# Reshaping a minibinder against a bacterial methyltransferase

The target, bacterial methylcobalamin:coenzyme M methyltransferase: MILQCDPLASGTILRNSQYQEFVLPYAKKVNQAIHNAGGMVCYHICGDTTKTIDDMADAGSDMISVDNVVDLEHVKNTAGQKMPILGNVAPVDYFIQGTKEEMDAAVKRCLQKAWDSPNGYILASGCDLSGQVKLENIEAFMNAARKYGKWPLDPKNFE

The starting minibinder, 71 residues long: GRRVRFRRLDGDVPPVVVDDDDEIVEVLNPEFDGEQEMVEVEETPDAVFFAFLLKRNGEPFFRILVRFRNQ

Structure prediction before any mutation:
């Protein structure tokens, strides 16, 4: 799997027409090239993709990754109807600055929103993690994922 | 403030972001140094845990992912 991170949309608010004209054709070419090489594509744009998520779902990726500012339930109800969705625990608020209890709650909220995604859900950090993250918060994320993520997923476990 | 515009380069070259002086400020390419590695960190009966290992301008970054069992 190749993470394809679109640098144009990073930190930039685009109108849908700008995304469609200038970004989408490029994303399609990159994603097709990865597929031609036998790879799978996880497509990610940093920042608030709420308005562009439907167009991102047409870019020819295998799954969609979203940043922490995007509502995972909205993603489930849009791109998630076509493909697996991935995200979105905030790097700064939880992996750098969070407590164990705050991380546990953040993982729980992600599962509450997306556990029943019709094409699958991958719990993840919402964006890149730097060396500033605390090891104890990585452990807290994994512990919360083990605790709430017992298969089959049961919403009673993350109420 | 600063005006941002899109300009398509010739051929299959990706579009660029330009400022008010028509100077290129960003090229739409992968932001990484061209290195990615996906590493399985842990497998349980319920899930597989992965890390994407990445570089951005020579600095290491990663993402952590959990794929729950059902496939």
């Amino acid at each position: 799997m190749i993470l394809q991170c679109d640098p144009l949309a990073s930190g930039t608010i685009l109108r849908n027409s700008q995304y469609q004209e200038f970004v989408l054709p490029y994303a399609k070419k990159v994603n097709q090239a990865i597929h031609n090489a036998g790879g799978m594509v996880c497509y990610h744009i940093c920042g608030d993709t709420t308005k562009t998520i439907d167009d991102m779902a047409d870019a020819g990726s295998d799954m969609i990754s979203v940043d922490n500012v995007v509502d995972l339930e909205h993603v489930k109800n849009t791109a998630g109807q076509k493909m697996p969705i991935l995200g979105n625990v905030a790097p700064v608020d939880y992996f750098i600055q969070g407590t164990k209890e705050e991380m546990d709650a953040a993982v729980k909220r992600c599962l509450q929103k997306a556990w029943d995604s019709p094409n699958g859900y991958i719990l993840a950090s919402g964006c890149d993690l730097s060396g500033q993250v605390k090891l104890e918060n990585i452990e807290a994320f994994m512990n919360a994922a083990r605790k709430y993520g017992k298969w089959p997923l049961d919403p009673k476990n993350f109420e | 403030g600063r005006r941002v515009r899109f300009r398509r380069l010739d051929g299959d070259v990706p579009p660029v972001v330009v400022d008010d002086d028509d100077e290129i400020v960003e090229v739409l390419n992968p932001e990484f140094d061209g290195e990615q590695e996906m590493v399985e960190v842990e497998e349980t009966p319920d899930a597989v845990f992965f890390a994407f290992l990445l570089k951005r301008n020579g600095e290491p970054f990663f993402r952590i992912l959990v794929r729950f069992r059902n496939q």

The binder's sixth strand pairs with the target's backbone at L123, S125 and L129. Nearby, the target offers a largely hydrophobic helix face (F141, M142, A145), charges at D128 and R146, and a loop carrying W151. Every structure and outcome here is computed by a prediction model, and none is measured.

Each round changes binder residues in the working design, initially the starting sequence.

## The sixth strand and its neighbours

Problem: Round 1 makes D46E/F49L/F68L. Loop residue D46 hydrogen-bonds to target W151, F49 covers the helix face, and F68 nestles among target L111, Y121, L123 and W151. Does predicted binding exceed, retain or fall short of the working design's?

Solution: It falls far short, with no reliable docking. Leucines may underfill both aromatic sites, though D46E could contribute.

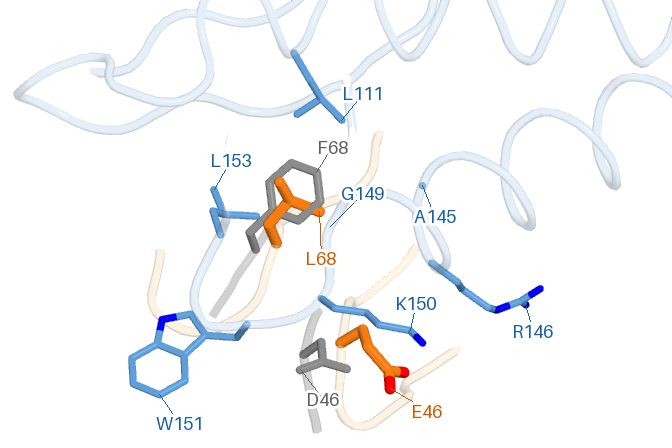
F68L and D46E near target L111, K150 and W151, with old side chains gray, new ones orange and target residues blue. The close-ups each come from a single predicted structure, whose polar contacts are dashed; some don't hold up in repeat predictions, and the text doesn't count them.

Problem: Round 2 makes M38I/F62I/I64D. M38 touches target M1, F62 lies against target L129, V133 and I138, and I64 meets target F95, F141 and M142. Predicted gain, loss or wash?

Solution: A large loss, leaving the placement uncertain. Burying aspartate among hydrophobic groups is a plausible cost.

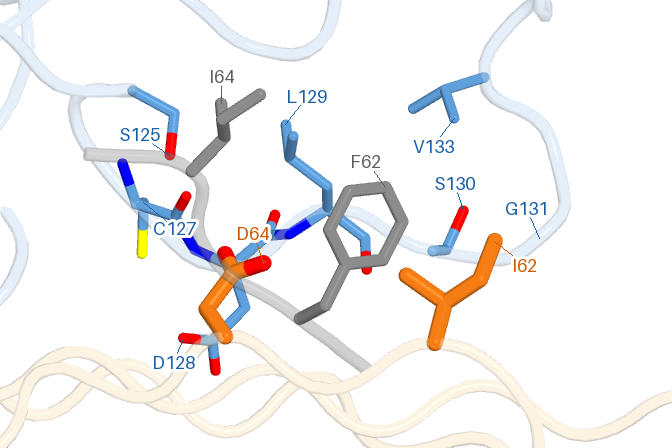
F62I and I64D, laid onto the earlier pose, near target S125, L129 and V133.

Problem: Round 3 makes Q36E/E42K/R63A. Q36 hydrogen-bonds to target L3, while E42 and R63 form salt bridges with target R146 and D128, respectively. Is the binder expected to bind worse?

Solution: Yes, far worse, and no convincing complex emerges. Alanine cannot supply arginine's polar contacts, and lysine may repel target R146.

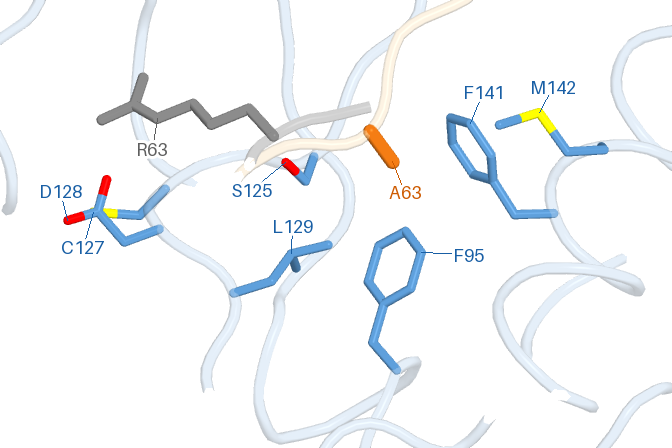
R63A near target S125, C127 and D128.

Problem: Round 4 makes V17D/F49L/F68G. V17 grazes target L8, while the phenylalanines occupy the helix face and the L111 pocket. Is modelled binding exceeded, retained or reduced?

Solution: Greatly reduced, with no dependable pose. Glycine probably empties the pocket and loosens the strand.

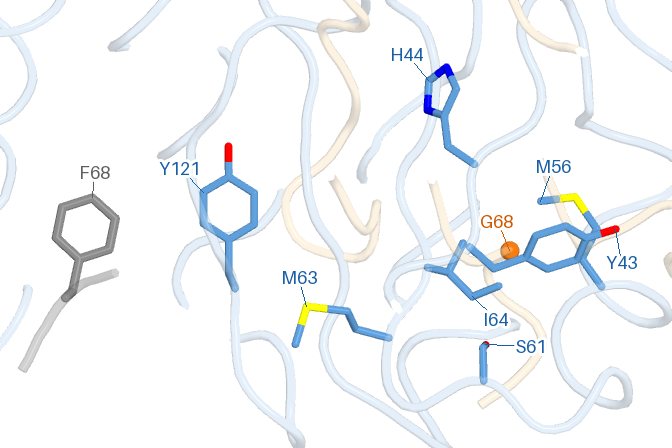
F68G, laid onto the earlier pose, near target Y43, H44 and Y121.

Problem: Round 5 makes F61L/I64Q/N70M. F61 rests on target D128 and S130, I64 on the hydrophobic patch around target F141, and N70 brushes target W151. Do you predict gain, loss or wash?

Solution: A large loss, without a settled binding position. Even neutral glutamine may be too polar for that patch.

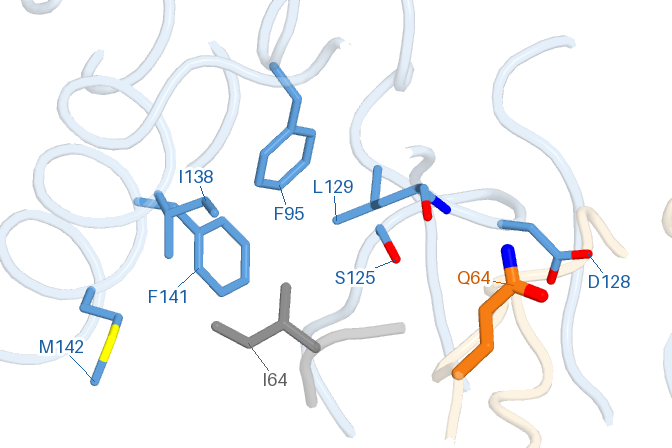
I64Q, laid onto the earlier pose, near target F95, F141 and M142.

## The supporting strands and loops

Problem: Round 6 makes E37R/E43K/F52H. The fourth-strand glutamates have no lasting target contact, and F52, on the fifth strand, touches target M1 and L3. Is predicted binding worse?

Solution: No, it is better, and this becomes the working design. H52 keeps only the L3 contact, and R37 and K43 make none. The binder shifts, bringing F6 onto target I138 and R3 against the like-charged target R146. Repositioning or altered overall charge may help, but the contacts give no clear explanation.

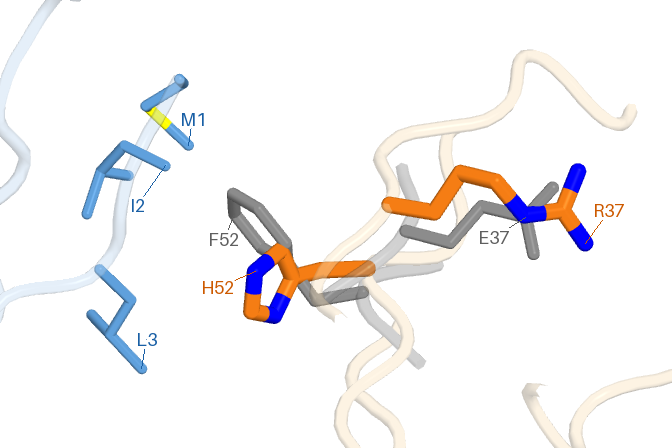
F52H and E37R, with target M1, I2 and L3.

Problem: Round 7 makes Q36Y/F49V. Q36 hydrogen-bonds to the target's L3 backbone, and F49 spans target M142 and A145. Does the variant exceed, retain or fall short of the working design's predicted binding?

Solution: It falls short. Y36 loses the hydrogen bond, and V49 reaches only M142, probably covering too little of the helix.

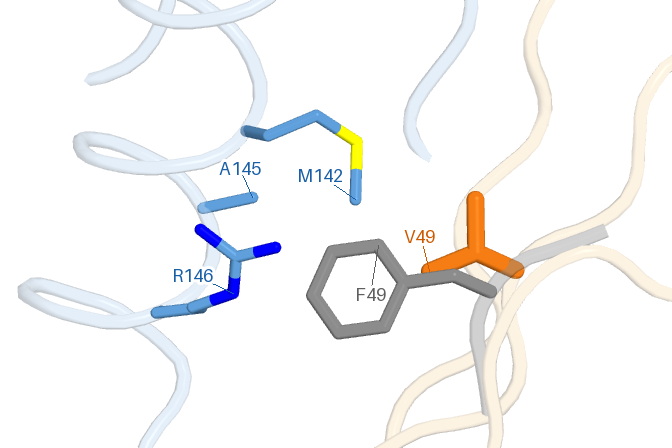
F49V beside target M142, A145 and R146.

Problem: Round 8 makes V4W/R7N/D46N. First-strand V4 skims target E139, M142 and R146, loop residue R7 grazes target L135, and D46 holds target K150 and W151. Gain, loss or wash in the model?

Solution: Loss. N46 preserves its contacts, N7 has none, and W4 meets target L8 in a shifted pose that takes F6 off target I138. The bulky tryptophan may favor a poorer placement.

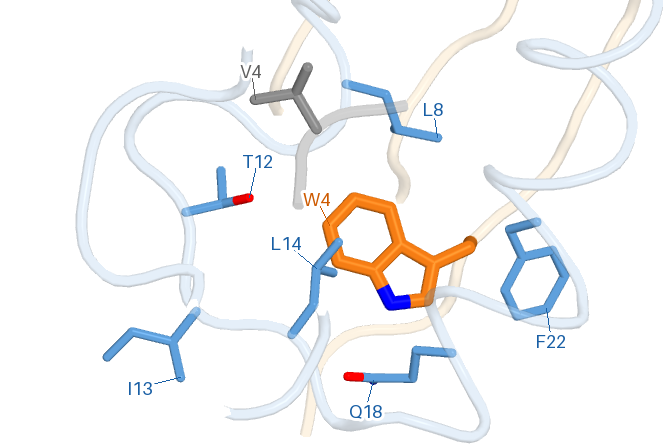
V4W near target L8 and F22, with the old binder laid onto the new pose.

Problem: Round 9 makes F6Y/L65I/F68T. F6 contacts target I138 and M142, L65 contacts target L86 and I122, and F68 fills its pocket. Should we expect weaker binding?

Solution: Yes, much weaker, with no trustworthy docking. Threonine, like leucine and glycine, may leave the pocket underfilled, although F68 never changes alone.

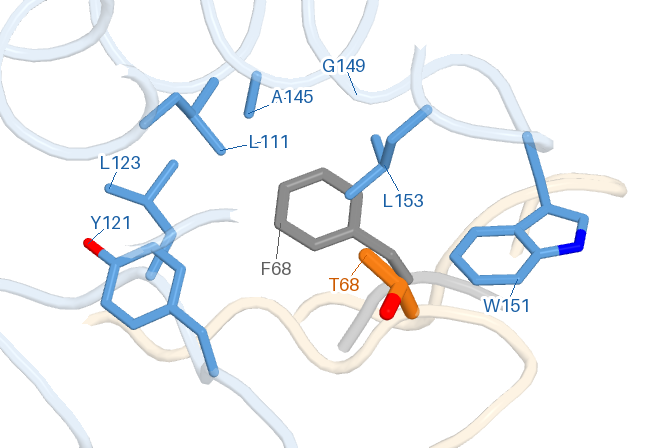
F68T among target L111, Y121, L123 and W151.

Problem: Round 10 makes D10N/L54T. D10 sits in a loop without stable target contact, and fifth-strand L54 only brushes target D128. Does computed binding rise, hold or fall?

Solution: It rises, and both changes carry forward. Neither adds a contact, but V13 reaches target V133, F62 regains target I138, and I64 restores a backbone bond to target S125 lost in round 6. R3 also leaves target R146. The benefit appears indirect.

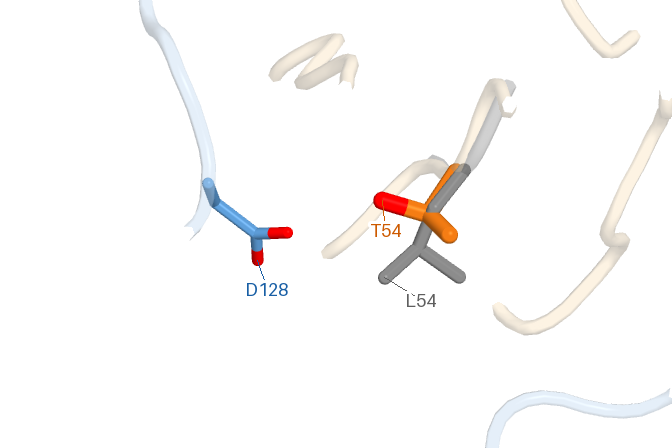
L54T beside target D128.

Problem: Round 11 makes G11D/E42W/F61Y. Loop residue G11 skims target G131, E42 pairs with target R146, and F61 lies over target D128 and S130. Predicted gain, loss or wash?

Solution: Loss. D11 and Y61 keep similar contacts, while W42 leans on target M142 and R146 without a salt bridge. Added bulk may not repay the lost charge pair, and the backbone bond to target S125 also disappears.

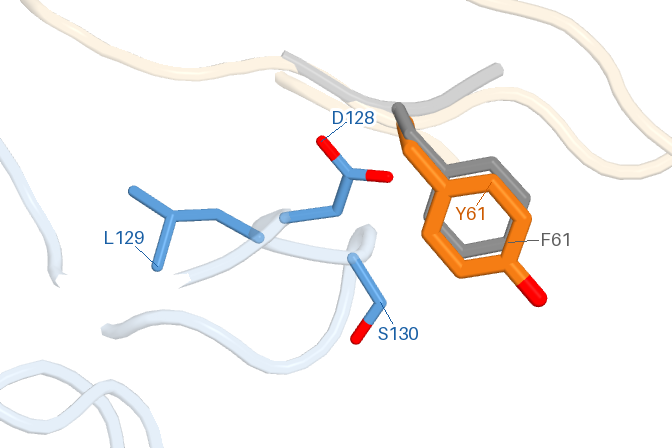
F61Y beside target D128, L129 and S130.

## Along the paired strands

Problem: Round 12 makes E59R/P60L/R67L, all on the sixth strand. E59 and R67 lack persistent contacts, and P60 grazes target L129 and S130. Is this predicted to be a worse binder?

Solution: No, a better one, and it becomes the working design. R59 stays free, L60 remains peripheral, and L67 meets target I122. N70 and Q71 gain hydrogen bonds to target W151 and L153, though I64 loses several contacts. Replacing proline may suit the strand, but no single change can claim the gain.

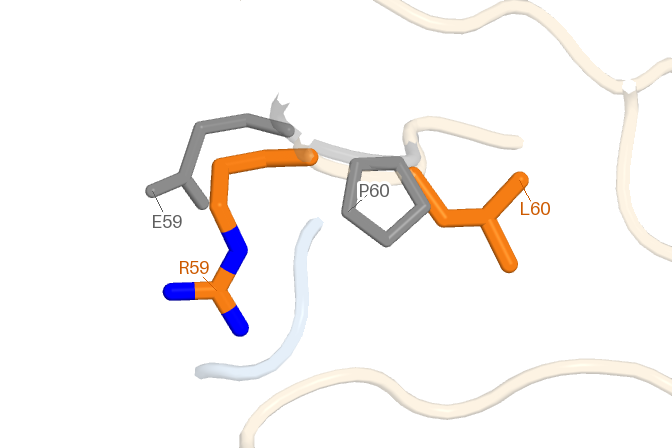
P60L and E59R, with no target residue close enough to draw.

Problem: Round 13 makes R56Y/L65I/R69I. R56 forms a salt bridge with target D128, L65 touches target L86, and R69 lies against target W151. Does predicted binding exceed, match or trail the working design's?

Solution: It trails badly. Y56 loses the bridge, I69 scarcely reaches W151, and I65 keeps L86. V13 and F61 also lose contacts with the target loop around G131, so the damage may be distributed.

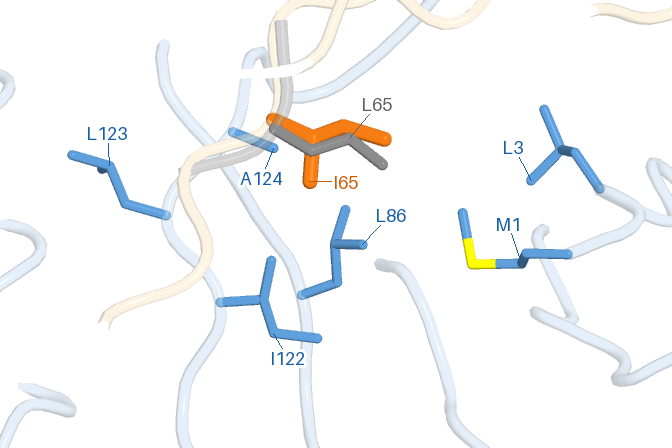
L65I near target L86 and I122.

Problem: Round 14 makes D46S/L60R/R63Y. D46 holds target K150 and W151, L60 skims the target's S130 loop, and R63 hydrogen-bonds to target S65 and S125. Expected gain, loss or wash?

Solution: A large loss. S46 and R60 keep much the same contacts. Y63 touches target L3, C127 and D128 but forms neither hydrogen bond, suggesting that bulk cannot replace arginine's donors.

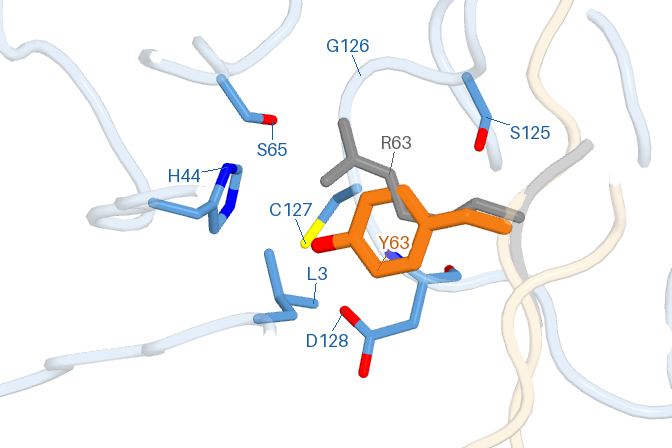
R63Y near target S65, S125 and D128.

Problem: Round 15 makes R8Q/F49Q/I64R. Loop residue R8 hydrogen-bonds to the backbone of target G131 and V133, F49 covers the helix face, and I64 touches target F141. Is modelled binding worse?

Solution: Yes, far worse. Q8 loses both bonds, and Q49 retains only target M142. R64 contacts target F141 and M142 and pairs with S125, but its charge, like the earlier polar replacements, probably suits this patch poorly.

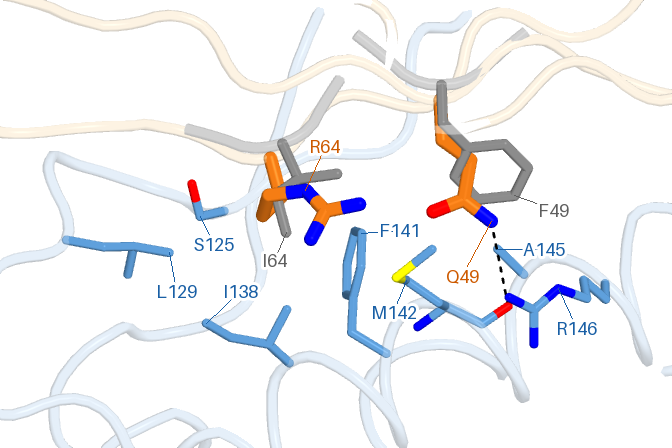
I64R and F49Q near target F141, M142 and A145.

Problem: Round 16 makes V48R/R56K/L67R. Fifth-strand V48 has no regular contact, R56 pairs with target D128, and L67 touches target I122. Is predicted binding exceeded, retained or reduced?

Solution: Roughly retained, and the working design stays. None of the new residues holds a contact, while I64 regains target S125, L129 and I138. This may compensate, and it suggests that neither the R56 bridge nor the L67 contact is essential.

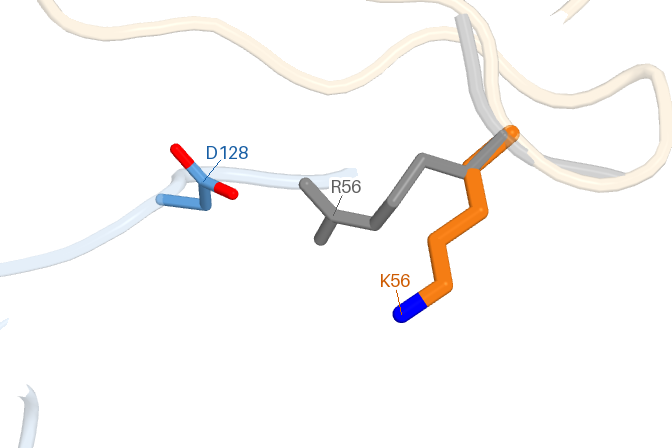
R56K beside target D128.

## The whole interface

The best design comes from round 12. It carries D10N/E37R/E43K/F52H/L54T/E59R/P60L/R67L, has a confidently modelled interface, and is predicted to bind far better than the start.

Its sequence: GRRVRFRRLNGDVPPVVVDDDDEIVEVLNPEFDGEQRMVEVEKTPDAVFFAHLTKRNGRLFFRILVLFRNQ

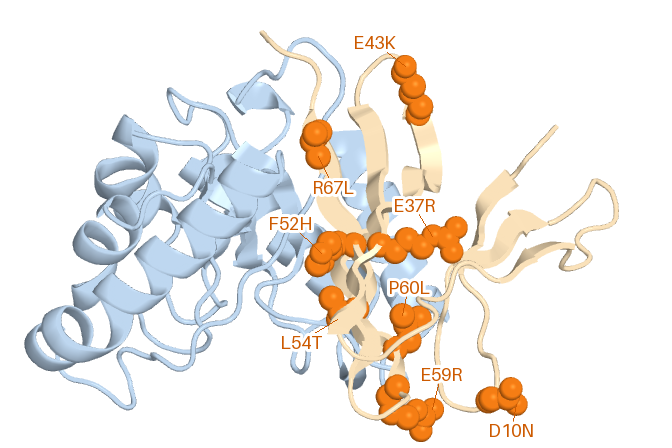
The final complex, target pale blue and binder pale orange, with side chains that differ from the start as orange spheres.

Changes always come in groups, so preferences at single positions are inferences. The predictions favor a sixth strand paired with target L123 and L129 through binder V66 and F62. They favor large hydrophobic rings at binder positions 49, 62 and 68, a nonpolar side chain at 64, and arginine at 63 to donate hydrogen bonds. Binder R8, Q36 and E42 supply polar contacts that appear worth keeping.

The predicted gains come from changes at the margins, mostly at residues with little target contact. The predictions argue against shrinking F49 or F68, putting polar or charged groups at 64, and trading hydrogen bonds for bulk.